The target is bacterial ribosome-binding factor A.

Target sequence: MDKIKNRRILQLNELIKRDLGEIFKKELGLKREILLTITNVEISKDLLEAKVLVSIFPFKETQQILEKIEKIKRRIEGLLNKKISLRVFLKLKFLIDETEEKADQIEKTLRDLSKLPT

Starting nanobody sequence (both chains are numbered sequentially): EVQLVESGGGVVQPGGSLRLSCAASGFTFSRHAMYWYRQAAGIERELIASIRSSGKTAYVKSVKGRFTISRDNSENTMYLQMNSLRAEDTGLYYCAKITFYWEVTGPTPTTEKTYWGQGTLVTVSS

Folding the sequences together gives this model.
Amino acid sequence: MDKIKNRRILQLNELIKRDLGEIFKKELGLKREILLTITNVEISKDLLEAKVLVSIFPFKETQQILEKIEKIKRRIEGLLNKKISLRVFLKLKFLIDETEEKADQIEKTLRDLSKLPT
Amino acid sequence: EVQLVESGGGVVQPGGSLRLSCAASGFTFSRHAMYWYRQAAGIERELIASIRSSGKTAYVKSVKGRFTISRDNSENTMYLQMNSLRAEDTGLYYCAKITFYWEVTGPTPTTEKTYWGQGTLVTVSS
């Protein structure tokens, strides 16, 4: 039972990621030079909330794009819930993923450690 | 939910080889840098290798040239090929995903979150 539910949640995460991608494309009106990527979706076990991590390129545009998303958050939620047909309304919490922007920092730590006497 | 599962550990003689695997799920694996850490008894976990989403790799000096980190995005799996193993390589090996994120609403600091697997034991003994 728990293994089946876990597999179902993973499938649902991918469906939400796909459907949100379509919704963002239609609803945000982003300039051609702006790339928004949904990097992860994590649905709570009770199916009441989903964390949606987004990465935006160029990174300097991130705050502006997030303000747009938050303005229409309820509309995005409505469109998504109509598509995914859950019995309960799934709420969305948007988070900025800056992991790629920080990757150089982590890599520098490795290089610094490689210089230490062994 | 993010899950990382290491496998491939075992007992090997000095000079031997092992290949570790890290099966990943619950996130877009191909978009994330991945890391290997190791922990010897009584010592803090140490970062030993990284691989970026681009495939770019980096290593600490003690493993550079002996270990090779790689990834197969179609299988959501990261690998660590360990050659020329030494007694000091003995320890628990963990794969890790490190995520930096912040919430849109309100003034929140950047959160660093590390997801760990359970670890796989590598023992190098004669």

Nothing here was measured: all structures and effects on binding are a model's predictions.

## Variant 1: K56R

Binder K56, in CDR2, forms a salt bridge with target E107 and lies near the like-charged target R111. What does K56R do?

Result: The variant ranks higher and is kept. R56 retains the bridge, adds another to target D104 and rests against R111, which now hydrogen-bonds to the backbone of binder T57. Arginine's broad charged group probably spans the acidic patch better.

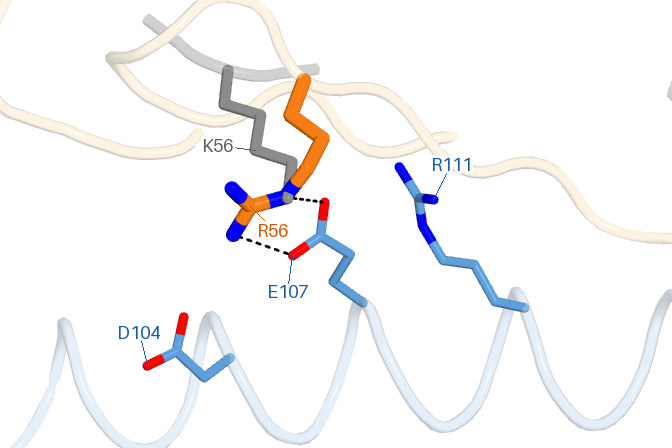
K56R is shown with the old side chain in gray, the new one in orange, and target D104, E107 and R111 in blue. In every panel, a dashed line is a polar contact in that particular model; the text follows the consensus of the predictions, so the two can differ.

## Variant 2: R56Y

Binder R56 now pairs with target D104 and E107. How does R56Y compare?

Result: The modelled interaction gets weaker, so R56 stays. Tyrosine touches E107 but forms no salt bridges, and binder T57 and A58 lose contacts with target R111 and L110, respectively. These losses together may explain the drop in this setting.

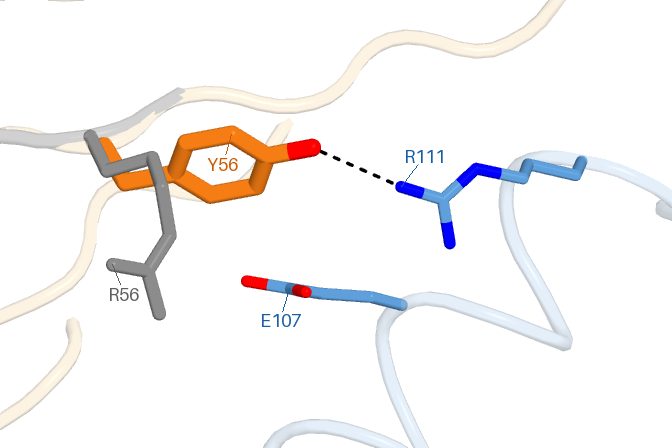
R56Y is shown near target E107 and R111, with the old binder laid onto the new pose.

## Variant 3: Y35K and R52Y

Binder Y35, in CDR1, rests on target I106, while R52, in CDR2, forms salt bridges with target E100, D104 and E107. What follows from Y35K with R52Y?

Result: The pair ranks far lower, with no reliable placement on the target, and is dropped. A charge beside hydrophobic I106 or the loss of the bridges could be responsible.

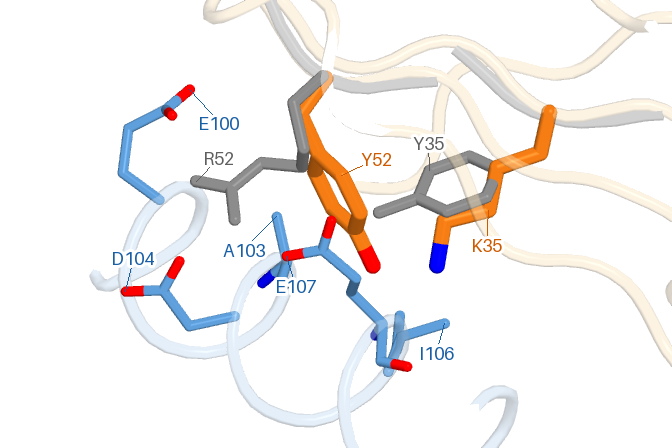
R52Y and Y35K are laid onto the earlier design's pose, near target E100, D104, I106 and E107.

## Variant 4: R56D and F100Y

Binder F100, in CDR3, makes backbone hydrogen bonds with target E98 and T99 and lies against K102. What if F100Y accompanies R56D, at the position facing target D104 and E107?

Result: The predicted effect is strongly negative, and neither replacement is kept. No dependable complex emerges. Aspartate plausibly repels the acidic patch, but the added hydroxyl at 100 cannot be judged separately.

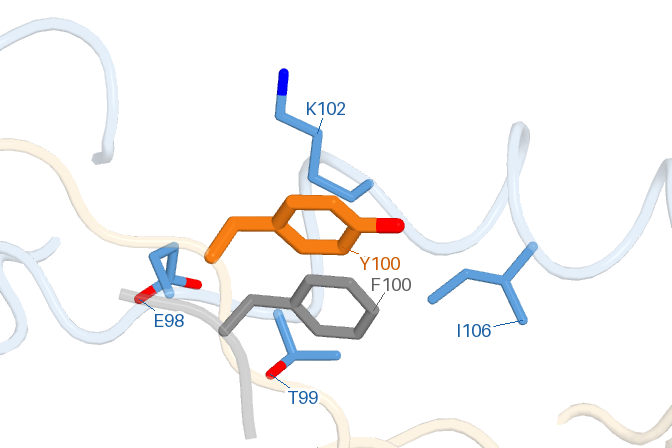
F100Y is shown with target E98, T99, K102 and I106.

## Variant 5: R56E and Y101W

Binder Y101, in CDR3, covers target L53 and L95, and binder R56 still bridges target D104 and E107. How do R56E and Y101W fare?

Result: They rank far lower and are discarded, with the binding geometry left uncertain. Charge repulsion is again plausible, though the larger ring may also fit poorly.

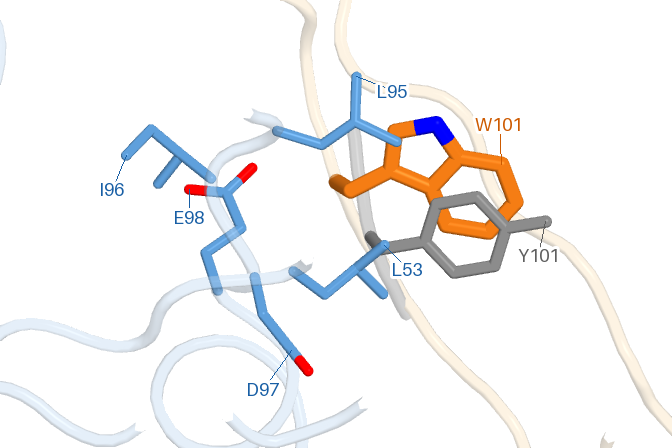
Y101W is shown with target L53 and L95 to E98.

## Variant 6: R56N and W102Y

Binder W102, in CDR3, pairs its backbone with target I96 and hydrogen-bonds to E98, packing against both. What happens when W102Y is combined with R56N, which removes the charge facing target D104 and E107?

Result: The modelled interaction gets stronger, and both replacements carry forward. Y102 keeps the backbone bond and packing, while N56 has no lasting target contact. The contacts do not explain the gain.

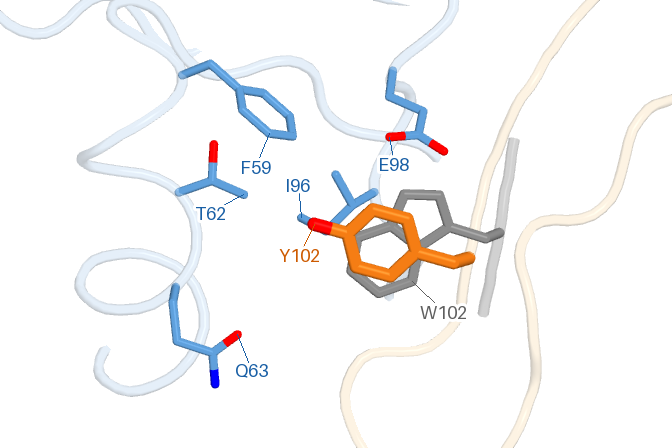
W102Y is shown with target Q63, I96 and E98.

## Variant 7: A58V and T114V

Binder A58, in CDR2, touches target L110 and R111; binder T114, in CDR3, has no steady partner on the target. What do A58V and T114V do?

Result: The variant ranks lower and is set aside. V58 additionally reaches target E107, and V114 stays out of contact. Crowding at 58 or an indirect effect of 114 is possible, but the contacts establish neither.

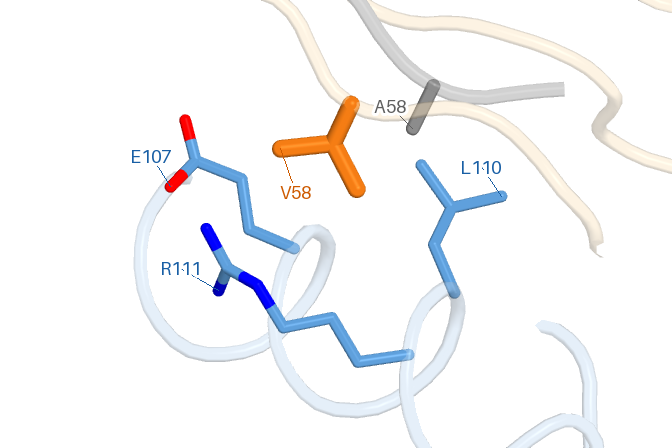
A58V is shown with target E107, L110 and R111.

## Variant 8: Y35F and E103K

Binder E103, in CDR3, forms a salt bridge with target K93 and touches L95. What comes of E103K together with Y35F, beside target I106?

Result: The predicted effect is strongly negative, no convincing complex forms, and the pair is dropped. Lysine facing K93 would probably turn attraction into repulsion, although Y35F may contribute.

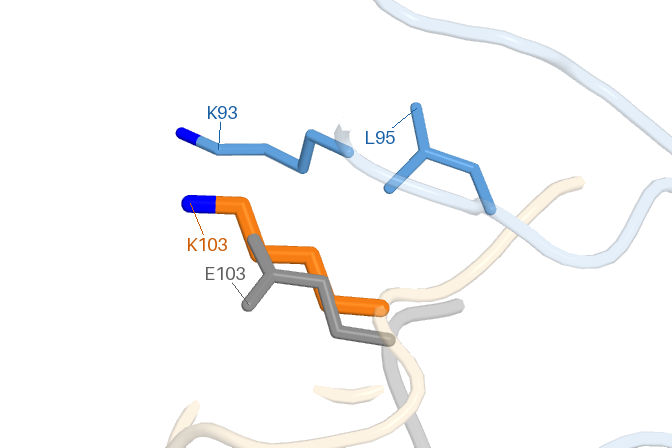
E103K is shown with target K93 and L95.

## Variant 9: Y35F

Y35F alone removes the hydroxyl from the binder ring resting on target I106. How does it rank?

Result: It ranks lower, so Y35 stays. F35 still touches I106, and binder R31 gains contact with target T37, but binder A58 leaves target L110 and binder F100 loses its bond to the backbone of target T99. The hydroxyl may help position the binder. The steeper fall in variant 8 suggests that E103K carries its own cost.

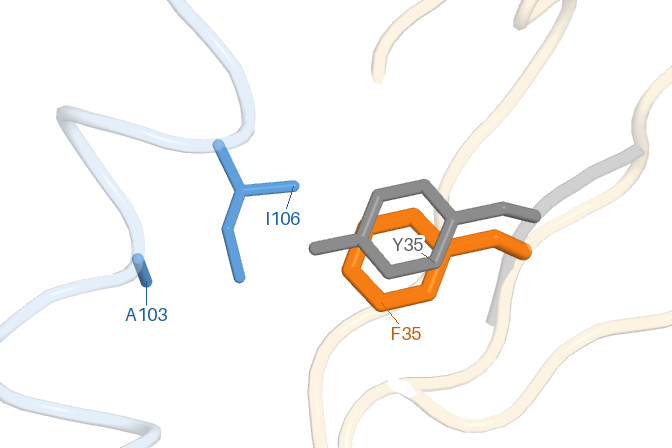
Y35F is shown with target A103 and I106.

## Variant 10: Y101N

Binder Y101 lies across target L53 and L95. What is the effect of Y101N?

Result: The modelled interaction gets much weaker, and the binder cannot be placed reliably. Small, polar asparagine probably cannot cover these leucines as the ring does. Y101 is retained.

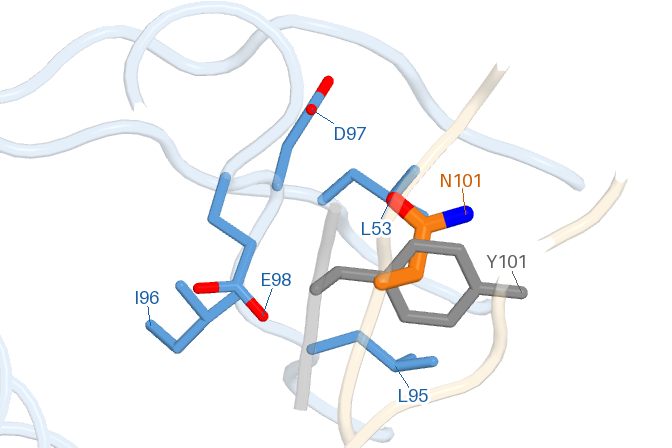
Y101N is shown with target L53 and L95 to E98.

## Variant 11: R52S and N56R

Binder R52 touches target A103 and bridges D104 and E107, while binder N56 makes no steady contact. What if R52S and N56R relocate the arginine?

Result: This ranks higher and becomes the best design so far. R56 takes over the bridges, and S52 only grazes E107. Binder A58 gains contact with target E107, while binder K61 loses target S114. The acidic patch may be better served from 56, though neither replacement is isolated.

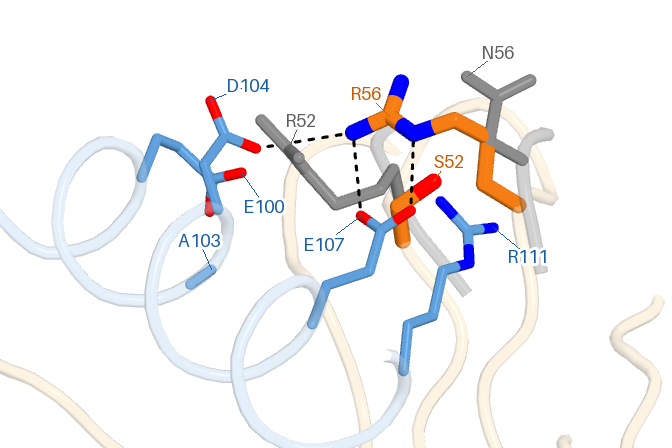
R52S and N56R are shown with target A103, D104, E107 and R111.

## Variant 12: Y35I and F100L

Binder Y35 and F100 both touch target I106, and F100 also lies along target E98, T99 and K102. How do Y35I and F100L compare?

Result: They rank far lower, give no trustworthy pose and are not kept. Both side chains remain hydrophobic, so shape or ring chemistry probably matters at one or both positions.

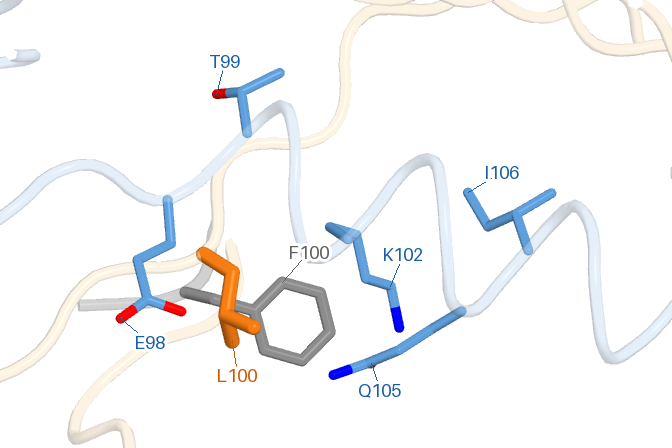
F100L is shown with target E98, T99, K102 and I106.

## Variant 13: R56N and F100D

Binder R56 bridges target D104 and E107, and binder F100 sits among target E98, T99, K102 and I106. What do R56N and F100D bring?

Result: A large negative effect is predicted, with no settled pose, so both are dropped. Since N56 was tolerated earlier, suspicion falls on aspartate near E98 and I106. However, binder R52 is no longer there to supply the bridges.

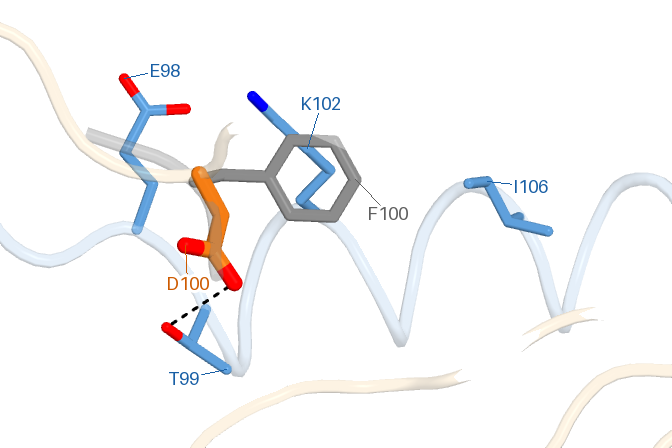
F100D is shown with target E98, T99, K102 and I106.

## Variant 14: Y35G and Y115W

Binder Y35 meets target I106, whereas binder Y115, in CDR3, has no regular target contact. What follows from Y35G with Y115W?

Result: The variant ranks far lower and is discarded; its placement is unresolved. Glycine probably leaves a gap beside I106, though an indirect effect of Y115W cannot be excluded.

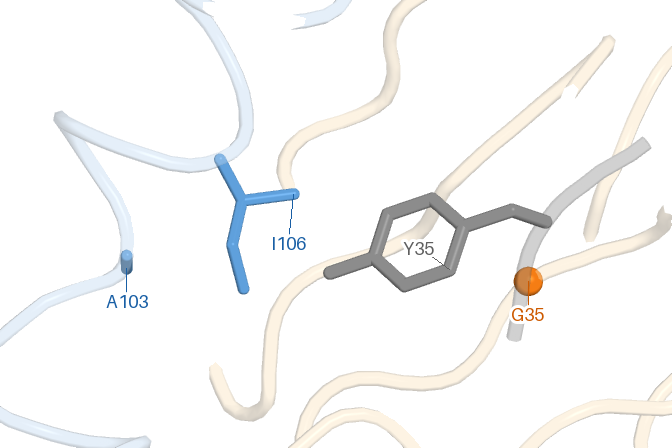
Y35G is shown with target A103 and I106.

## Variant 15: Y35W

Y35W enlarges the binder ring that contacts target I106. What is the outcome?

Result: The modelled interaction gets much weaker, and Y35 remains. W35 touches target A103 as well as I106, and binder S53 gains a hydrogen bond to target E100, so the contacts do not account for the fall. The site may need tyrosine's particular size and hydroxyl.

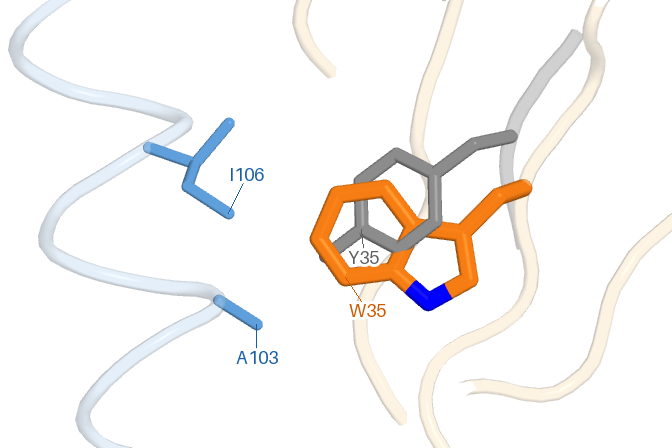
Y35W is shown with target A103 and I106.

## Variant 16: H32N and Y102R

Binder H32, in CDR1, brushes target T99 and E100. Binder Y102 lies against target I96 and E98, with a backbone bond to I96. How do H32N and Y102R fare?

Result: The predicted effect is positive, and both are kept. R102 preserves tyrosine's contacts and adds a salt bridge to E98 and a hydrogen bond to target Q63, which also bonds to the backbone of binder V104. N32 has no stable contact. The new polar links are a likely explanation, but H32N may share the credit.

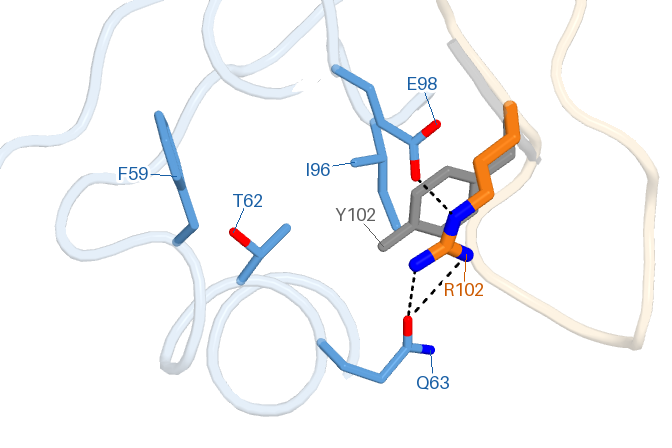
Y102R is shown with target Q63, I96 and E98.

## Variant 17: V104H and T110P

In CDR3, binder V104 nestles among target L66, E70, F94 and I96, and binder T110 hydrogen-bonds to target E98. What do V104H and T110P change?

Result: The rank is about the same, and neither is adopted. H104 keeps valine's contacts except F94, while P110 only skims E98. The lost contacts may matter little, or the replacements may offset each other.

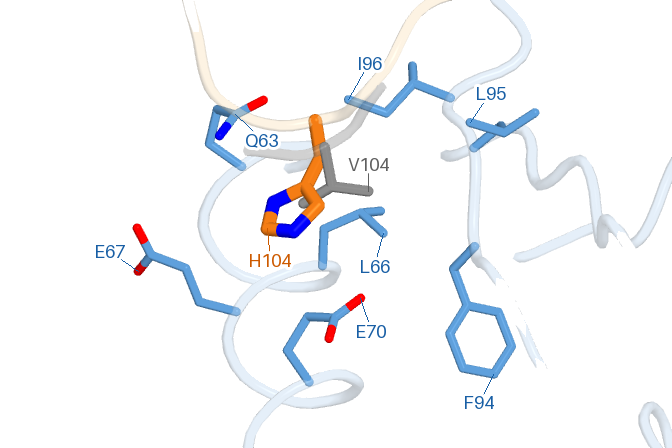
V104H is shown with target Q63, L66, E70, F94 and I96.

## Variant 18: R56Y

Binder R56 bridges target D104 and E107, now in a design carrying N32, S52 and R102. What does R56Y do here?

Result: The modelled interaction is essentially unchanged, and R56 stays. Y56 makes only glancing contact with E107, so the contacts do not explain the tolerance. The contrast with variant 2 suggests that this replacement's cost depends on the rest of the binder.

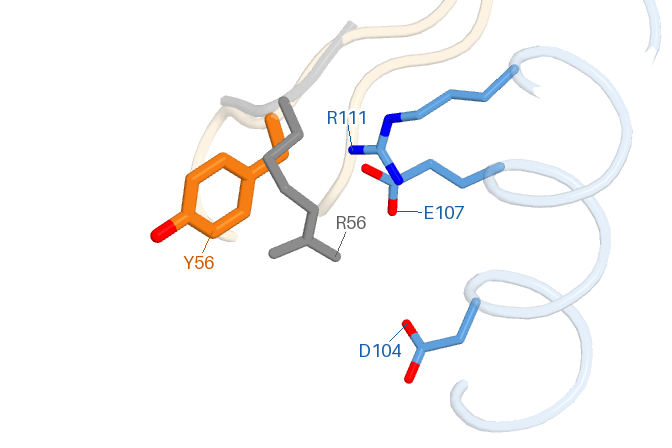
R56Y is shown with target D104, E107 and R111.

## What the predictions favor

The best design overall is variant 16, which differs from the start by H32N, R52S, K56R and W102R. It ranks far higher than the start, and its interface is predicted with confidence.

Final sequence: EVQLVESGGGVVQPGGSLRLSCAASGFTFSRNAMYWYRQAAGIERELIASISSSGRTAYVKSVKGRFTISRDNSENTMYLQMNSLRAEDTGLYYCAKITFYREVTGPTPTTEKTYWGQGTLVTVSS

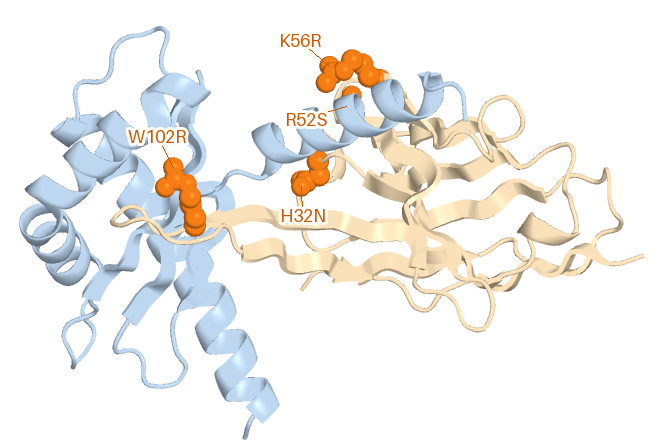
The final complex is shown with the target in pale blue, the binder in pale orange, and side chains that differ from the start as orange spheres.

The predictions favor a CDR3 that pairs its backbone with target I96, E98 and T99. Along it, they favor F100 against target K102 and I106, the ring of Y101 over target L53 and L95, and acidic E103 opposite target K93. Binder position 102 accepts aromatic residues, but the best design has arginine reaching target Q63 and E98. Of these preferences, only that for Y101 is tested alone.

Against the target helix, the predictions favor tyrosine at binder 35 beside target I106 and, tentatively, small alanine at binder 58 beside target L110. Arginine at binder 56, combined with serine at 52, suits target D104 and E107, although tyrosine at 56 does about as well in the final design.

They disfavor replacing binder Y35, even with another aromatic, and putting a small polar residue at 101. Paired replacements also suggest avoiding acids at binder 56, lysine at 103 and changes to F100. Added contacts alone do not ensure stronger predicted binding.